Designing a nanobody against an ester cyclase

The target is an ester cyclase from a Chloroflexota bacterium: MSATNKEIARRFYEEVENQGRLDLIDELIAPDFRDVFNSSAFGPAVGREGIRNLVINLRKRPDFHIEIEDLIAEDDKVVMRMPRGVEVLRIVNGRIAERWVIIDRSPHPA

The starting nanobody, numbered sequentially along its chain: QVQLVESGGGLVQAGGSLRLSCAASGSISDAIVMGWYRQAPGKQRELVAAIVFSRNTFYADSVKGRFTLSRDNAKNTVYLQMNSLKPEDTAVYYCNVLQETLYWGQGTQVTVSS

The predicted pose of the binder on its target:
């Protein structure tokens, strides 16, 4: 289960966010998805449509790229580490249901 | 609400060591993430080390083998032991904790001279 959850996370970051495969959102994202914490300019996202819109907007940036430095899965959660921070995903029934984004875009939380 | 106070920064020669402390005003034992970030002048704040789910520890590649993150739950304190310091480690170091929301400390300056 943890290895499968890690692969679900990897596909979201690599295929949906990095490659723009928005057609995979229904497969990878739960319909009741929500960002529990995401103070970025385009978040927090709610639902599959929220994620679709967030990814579209993020990818408009010419330097947008998720560099996965580490993935650790435990129970129903996956932690992704990148140079500027971490994201935590909660996976329910094979789909990403919740996310916490801990990336410093400002010195204080929104 | 939790307040975070960093201490232990200062001026140190290259090759030296410092231990940073982050004291929390309340319990952080159930935090999802606790960690240290740093910001050098003119640069974005970057992850240095983090502990997730109280057991999974991450280190930035630039500090692996030199820095050690630890915690003391009884004292509600997170530590960063920094060994073999280099001038490029010069930065303001910030503690953070994610519980119900994300908390940041005010930062402590670390300056490494040759």
């Amino acid at each position: 289960m943890s290895a499968t959850n890690k692969e679900i996370a990897r596909r979201f970051y690599e295929e949906v966010e990095n490659q723009g495969r928005l057609d995979l959102i229904d497969e990878l994202i739960a319909p009741d998805f929500r960002d529990v914490f995401n103070s970025s300019a385009f978040g927090p996202a709610v639902g599959r449509e929220g994620i679709r819109n967030l990814v579209i907007n993020l990818r408009k940036r010419p330097d947008f790229h998720i560099e996965i430095e580490d993935l650790i899965a435990e129970d129903d959660k996956v932690v992704m580490r990148m140079p500027r921070g971490v994201e935590v995903l909660r996976i329910v029934n094979g789909r990403i249901a919740e996310r916490w984004v801990i990336i410093d875009r400002s010195p204080h939380p929104a | 609400q939790v307040q975070l106070v960093e201490s232990g920064g200062g001026l140190v020669q290259a090759g030296g060591s410092l231990r940073l402390s982050c004291a929390a005003s309340g319990s952080i034992s159930d935090a999802i993430v606790m960690g240290w970030y740093r910001q050098a002048p003119g640069k974005q704040r970057e992850l240095v080390a983090a502990i997730v789910f109280s057991r999974n520890t991450f280190y930035a590649d630039s500090v692996k083998g030199r820095f050690t993150l630890s915690r003391d739950n009884a004292k509600n304190t997170v530590y960063l032991q920094m060994n073999s310091l280099k001038p490029e480690d010069t930065a303001v170091y910030y503690c953070n904790v994610l519980q119900e929301t994300l908390y940041w400390g005010q930062g402590t300056q670390v300056t490494v001279s040759s």

None of these binders has been made or tested; all structures and binding effects are computed predictions.

1. What does F58I/L98F do to the starting design? The binder's F58, in CDR2, lies against target D70, I72, V79 and R81, while L98, in CDR3, touches target W100 and I102. Prediction: The pair is neutral, and the starting design remains the current lead. I58 keeps only R81, whereas F98 adds V88, so a loss and a gain may cancel.

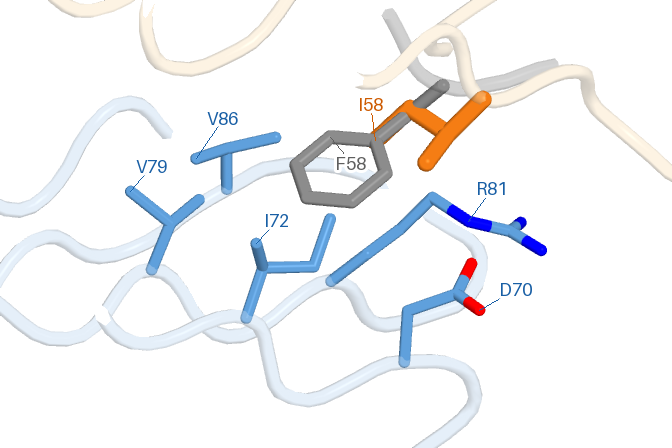
F58I near target D70, I72, V79 and R81, with the old side chain gray, the new one orange and target residues blue. The close-ups each come from a single predicted structure, whose polar contacts are dashed; the discussion ignores those that don't recur across predictions.

2. How does V52I fare? The binder's V52, in CDR2, rests on target V79. Prediction: Affinity holds steady, and the substitution is dropped. The longer isoleucine also reaches I72, but the binder shifts and trades contacts elsewhere, perhaps offsetting the gain.

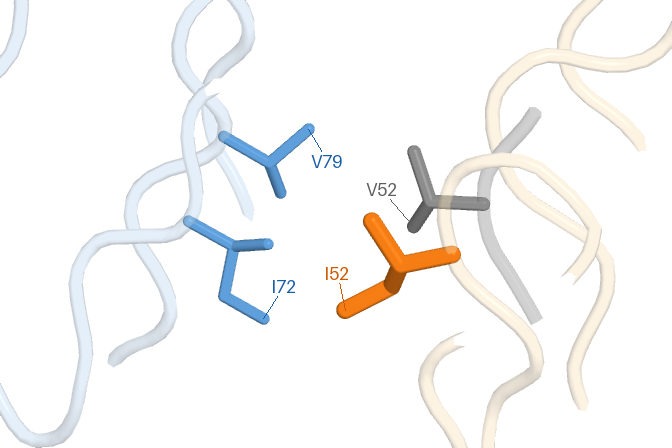
V52I beside target I72 and V79.

3. What follows from N56R/F58M? In CDR2, N56 touches target I72 and hydrogen-bonds to E74, and F58 covers D70, I72, V79 and R81. Prediction: This candidate greatly outperforms the starting design in silico and becomes the current lead. R56 lies along I72 and E74 and forms a salt bridge with the latter, while M58 keeps the ring's partners. Charge pairing, a more adaptable side chain at 58, or both could be responsible.

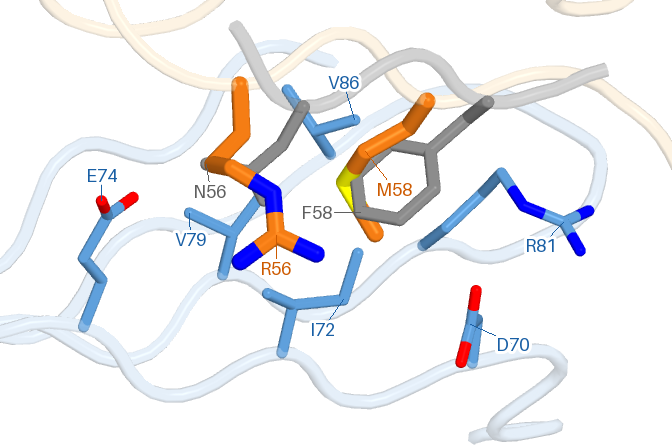
N56R/F58M with target D70, I72, E74, V79 and R81.

4. What is the effect of R55N/R56H? In the current lead, both of these CDR2 arginines form salt bridges with target E74, and R55 also pairs with D75. Prediction: Affinity falls, so the arginines stay. N55 only grazes E74, while H56 touches I72 and hydrogen-bonds to E74. Shorter, largely uncharged side chains probably suit this acidic patch less well.

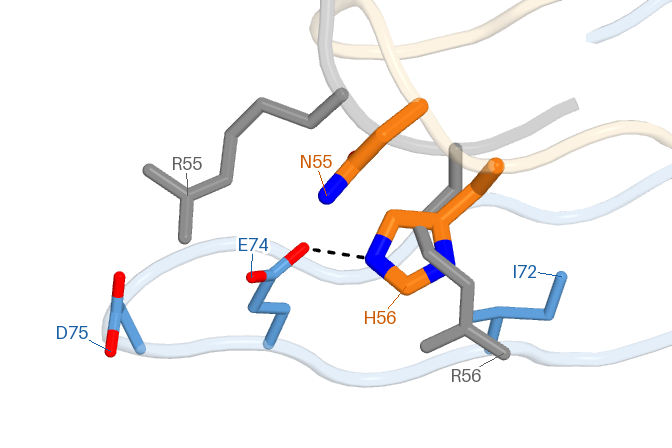
R55N/R56H near target I72, E74 and D75.

5. How does R56N/L98F compare? The binder's R56 engages target I72 and E74, and L98 now sits on F37 and I102. Prediction: The combination is strongly deleterious and is discarded. N56 has a hydrogen bond in place of the salt bridge, and F98 adds W100. Since L98F was part of a neutral pair in candidate 1, the return to asparagine is the likelier cause, though it is not isolated.

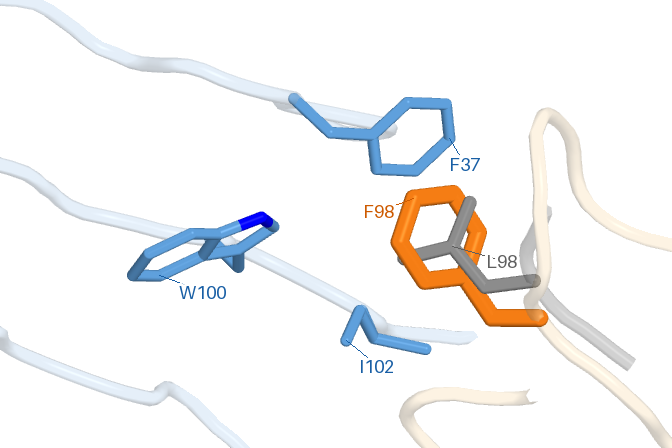
L98F with target F37, W100 and I102.

6. What happens with V33F? This CDR1 valine touches target I102. Prediction: The substitution is harmless but brings no gain, and it is not kept. F33 holds I102 and extends to V86, which suggests there is room for a ring but little reward for filling it.

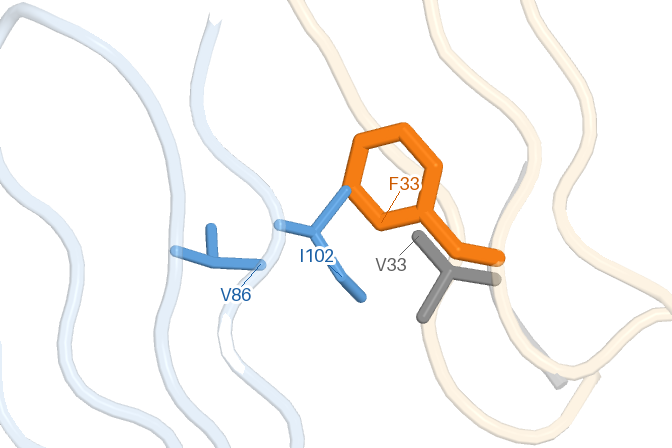
V33F beside target V86 and I102.

7. What does V52I/N96S do? The binder's V52 now contacts target V79 and V88, while N96, in CDR3, just brushes I102. Prediction: This candidate underperforms the current lead in silico and is set aside. I52 loses V88, and S96 has no stable partner. V52I alone was neutral in an earlier background, so either the serine or the changed surroundings could explain the decline.

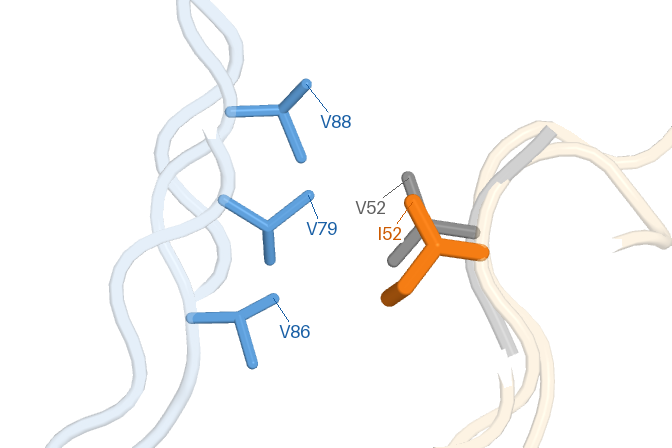
V52I near target V79, V86 and V88.

8. How does R56I fare? The binder's R56 lies against target I72 and E74, forming a salt bridge with E74. Prediction: Affinity rises, and this candidate becomes the current lead. Isoleucine gives up the bridge but still touches both residues and adds V79. Covering the nonpolar strand residues I72 and V79 seems worth more than the charge pair, perhaps because neighbouring R55 already pairs with E74.

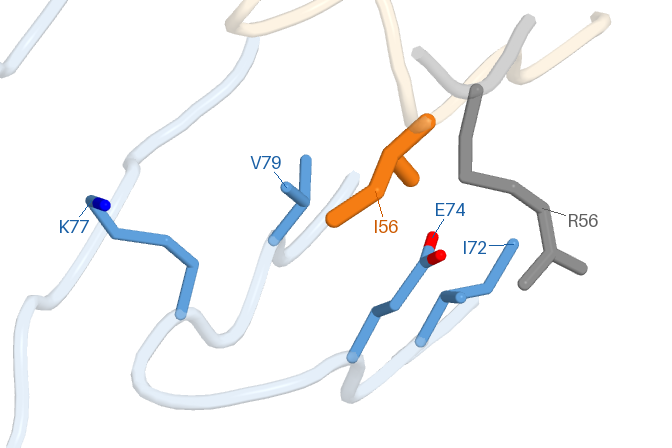
R56I with target I72, E74, K77 and V79.

9. What comes of I32E? The binder's I32, in CDR1, leans on target W100. Prediction: The change is neutral, and isoleucine is retained. Glutamate also contacts W100, possibly through its carbon stem, so this position appears not to require a wholly nonpolar side chain.

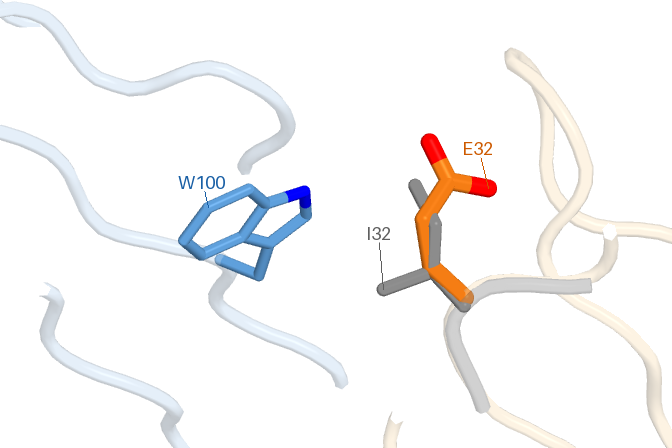
I32E beside target W100.

10. What is the effect of F53A/R55M? In CDR2, F53 nestles against target K77, V88 and W100, and R55 forms a salt bridge with E74. Prediction: The pair is harmful and is not carried forward. A53 has no lasting contact, and M55 touches E74 and D75 without a charge to offer. Losing the ring, the bridge or both probably outweighs new contacts elsewhere.

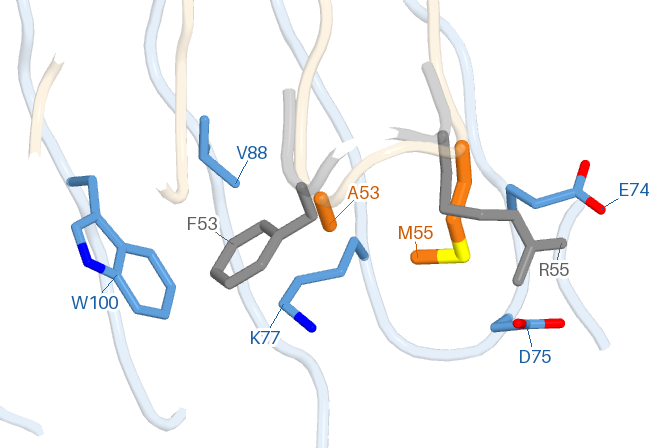
F53A/R55M near target E74, D75, K77, V88 and W100.

11. How does L102Q compare? The binder's L102, in CDR3, contacts the target's F37 and I102. Prediction: Affinity decreases, leaving the current lead in place. Glutamine touches the same residues, so the contacts alone do not explain the result. A polar amide may be a poorer match for this nonpolar surface, at least with the present neighbours.

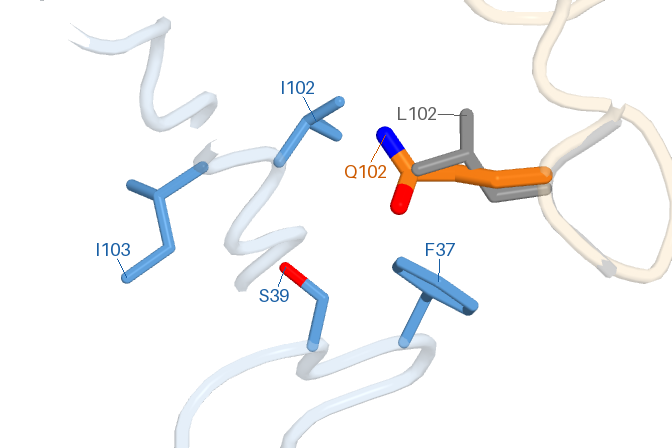
Binder L102Q with target F37, S39, I102 and I103.

12. What follows from I56T/L98A? The binder's I56 covers target I72, E74 and V79, and L98 touches F37 and I102. Prediction: Together they are neutral, and neither is adopted here. T56 keeps I72 and V79 and hydrogen-bonds to E74, while A98 retains leucine's partners. Binder I32 gains target F37, and framework Y37 gains R84. Both smaller residues may be tolerated, or one may compensate for the other.

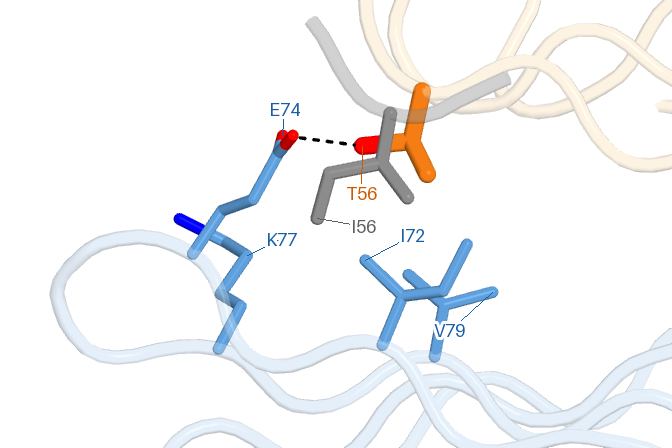
I56T near target I72, E74, K77 and V79.

13. What does A50S do? This CDR2 alanine makes only glancing contact with target V86. Prediction: Affinity is essentially unchanged, and alanine stays. Serine is just as marginal a partner for V86, so its hydroxyl apparently has little to act on.

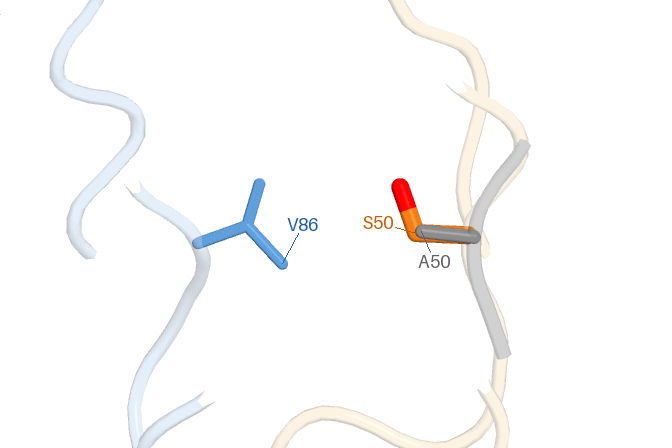
A50S beside target V86.

14. What happens with I56T/M58L? The binder's I56 and M58 share target I72 and V79; I56 also meets E74, and M58 meets D70 and R81. Prediction: Affinity falls sharply, and the candidate is discarded. Both positions lose V79, and T56 also loses E74. The binder shifts, breaking the framework's R45 salt bridge to target D104 and L47 backbone hydrogen bond to P83. Branched leucine may fit less well than methionine, although threonine could share the blame now that A98 is absent.

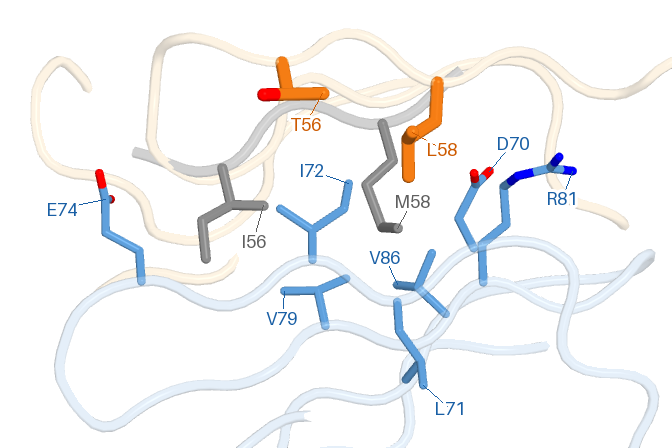
I56T/M58L with target D70, I72, E74, V79 and R81.

15. How does L98W fare? The binder's L98 rests on target F37 and I102. Prediction: The substitution is deleterious and is dropped. Tryptophan keeps these partners and adds V36 and W100, so lost contact is not the cause. The large ring may instead be awkward to accommodate.

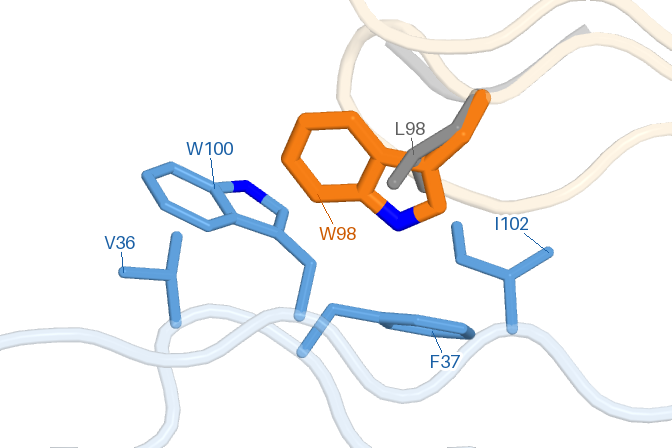
L98W among target V36, F37, W100 and I102.

16. What comes of L98M/L102I? Both CDR3 leucines lie against the target's F37 and I102. Prediction: In silico, this candidate underperforms the current lead, which keeps its leucines. The new side chains have the same partners, and framework W104 gains target D104. These contacts give no clear reason for the decline.

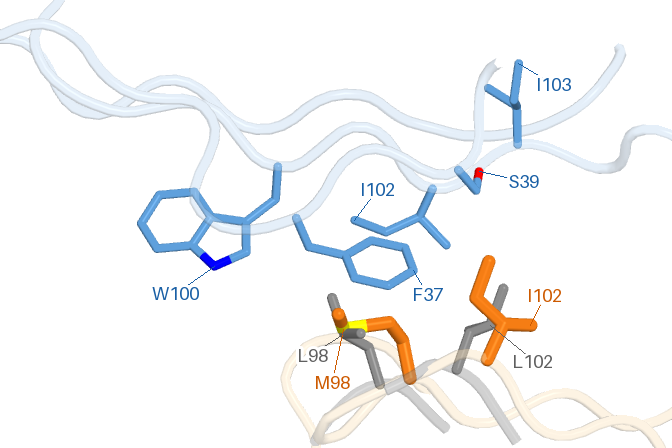
Binder L98M/L102I near target F37, W100 and I102.

17. What is the effect of I32V/L102R? The binder's I32 touches target W100, and its L102 touches target F37 and I102. Prediction: The pair is very harmful and is not kept. V32 still meets W100. R102 retains target I102 and hydrogen-bonds to the I103 backbone, but leaves F37. Since position 32 tolerated glutamate, suspicion falls mainly on placing a long, charged arginine on this nonpolar patch.

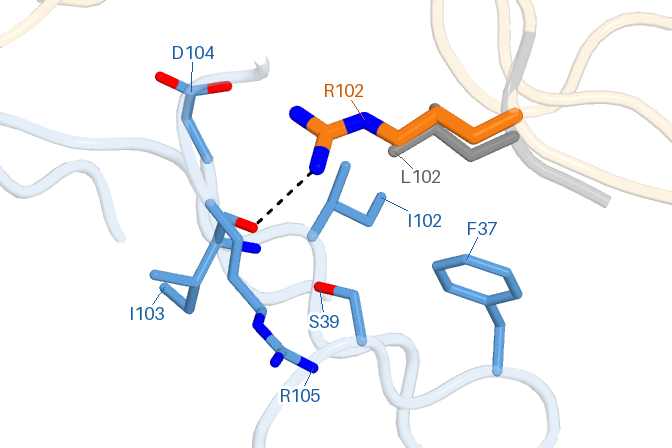
Binder L102R with target F37, I102, I103 and D104.

18. How does F53L/T101V compare? The binder's F53 contacts target K77, V88 and W100, while T101, in CDR3, skims F37. Prediction: Affinity decreases steeply, so the current lead stands. L53 keeps only K77, and V101 remains peripheral. Binder V52 also loses V88, I56 loses V79, and K64 loses its salt bridge to D70. The ring may help seat all of CDR2, though its removal is not tested alone.

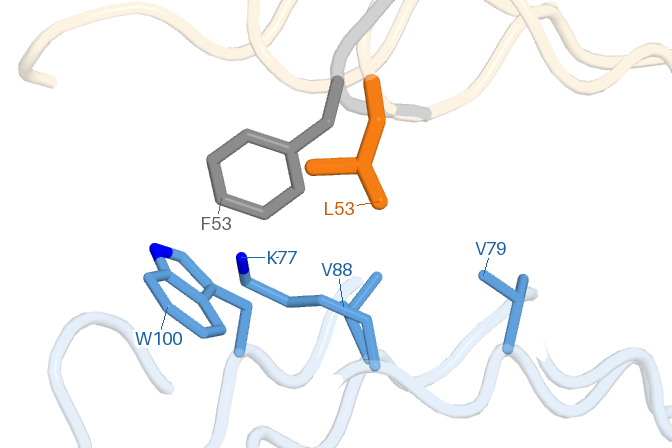
F53L near target K77, V79, V88 and W100.

19. What does L98A/L102Q do? Each of these binder leucines contacts target F37 and I102. Prediction: The combination is beneficial and becomes the current lead. A98 keeps target I102 and Q102 keeps F37. Binder I32 gains F37 and W104 gains D104, while Y37 loses G85 and V52 loses V88. Because L102Q alone was predicted to be harmful, the result points to alanine or to the pairing. A small residue at 98 may let CDR3 and its neighbours settle more comfortably.

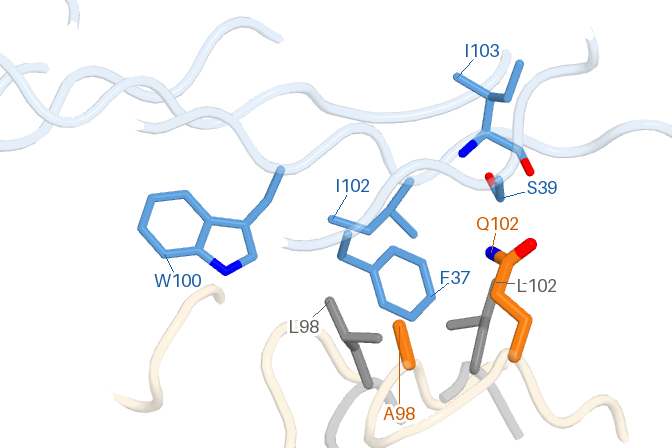
Binder L98A/L102Q with target F37, W100 and I102.

The best design overall is candidate 19, which carries N56I/F58M/L98A/L102Q. It greatly outperforms the starting design in silico, and its interface is predicted with confidence.

Its sequence is: QVQLVESGGGLVQAGGSLRLSCAASGSISDAIVMGWYRQAPGKQRELVAAIVFSRITMYADSVKGRFTLSRDNAKNTVYLQMNSLKPEDTAVYYCNVAQETQYWGQGTQVTVSS

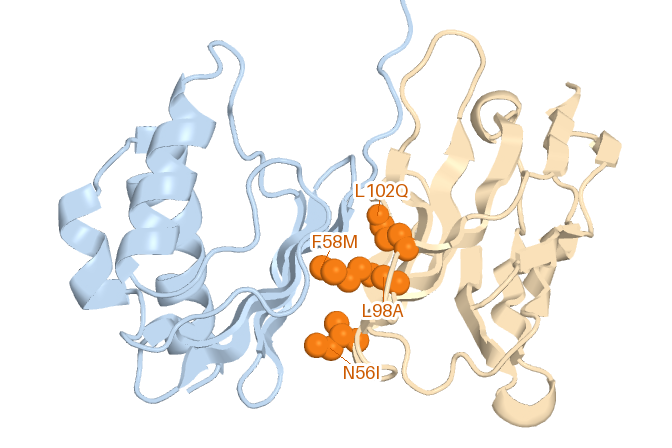
The final complex, with the target pale blue, the binder pale orange and side chains that differ from the start as orange spheres.

What does this target want from a binder? The predictions favor a CDR2 that covers the target's strands with nonpolar side chains. Isoleucine at binder position 56 and flexible methionine at 58 lie over target I72 and V79, and an aromatic ring at 53 meets K77, V88 and W100. Beside them, R55 supplies a positive charge for E74 and D75. The support for F53, R55 and M58 comes from paired substitutions, so their separate contributions are uncertain.

The framework completes the modelled interface, although these positions were never varied. Binder R45, D61 and K64 form salt bridges with target D104, R81 and D70, respectively, and the L47 backbone hydrogen-bonds to P83.

Over target F37 and I102, the predictions favor a small residue at binder position 98, with glutamine at 102 only in that company. Positions 32, 33 and 50 tolerate the changes tried but gain nothing from them. Avoid tryptophan at 98, and be wary of arginine at 102, leucine at 58 and loss of the ring at 53. Here, how well a side chain fits appears to matter more than how many residues it touches.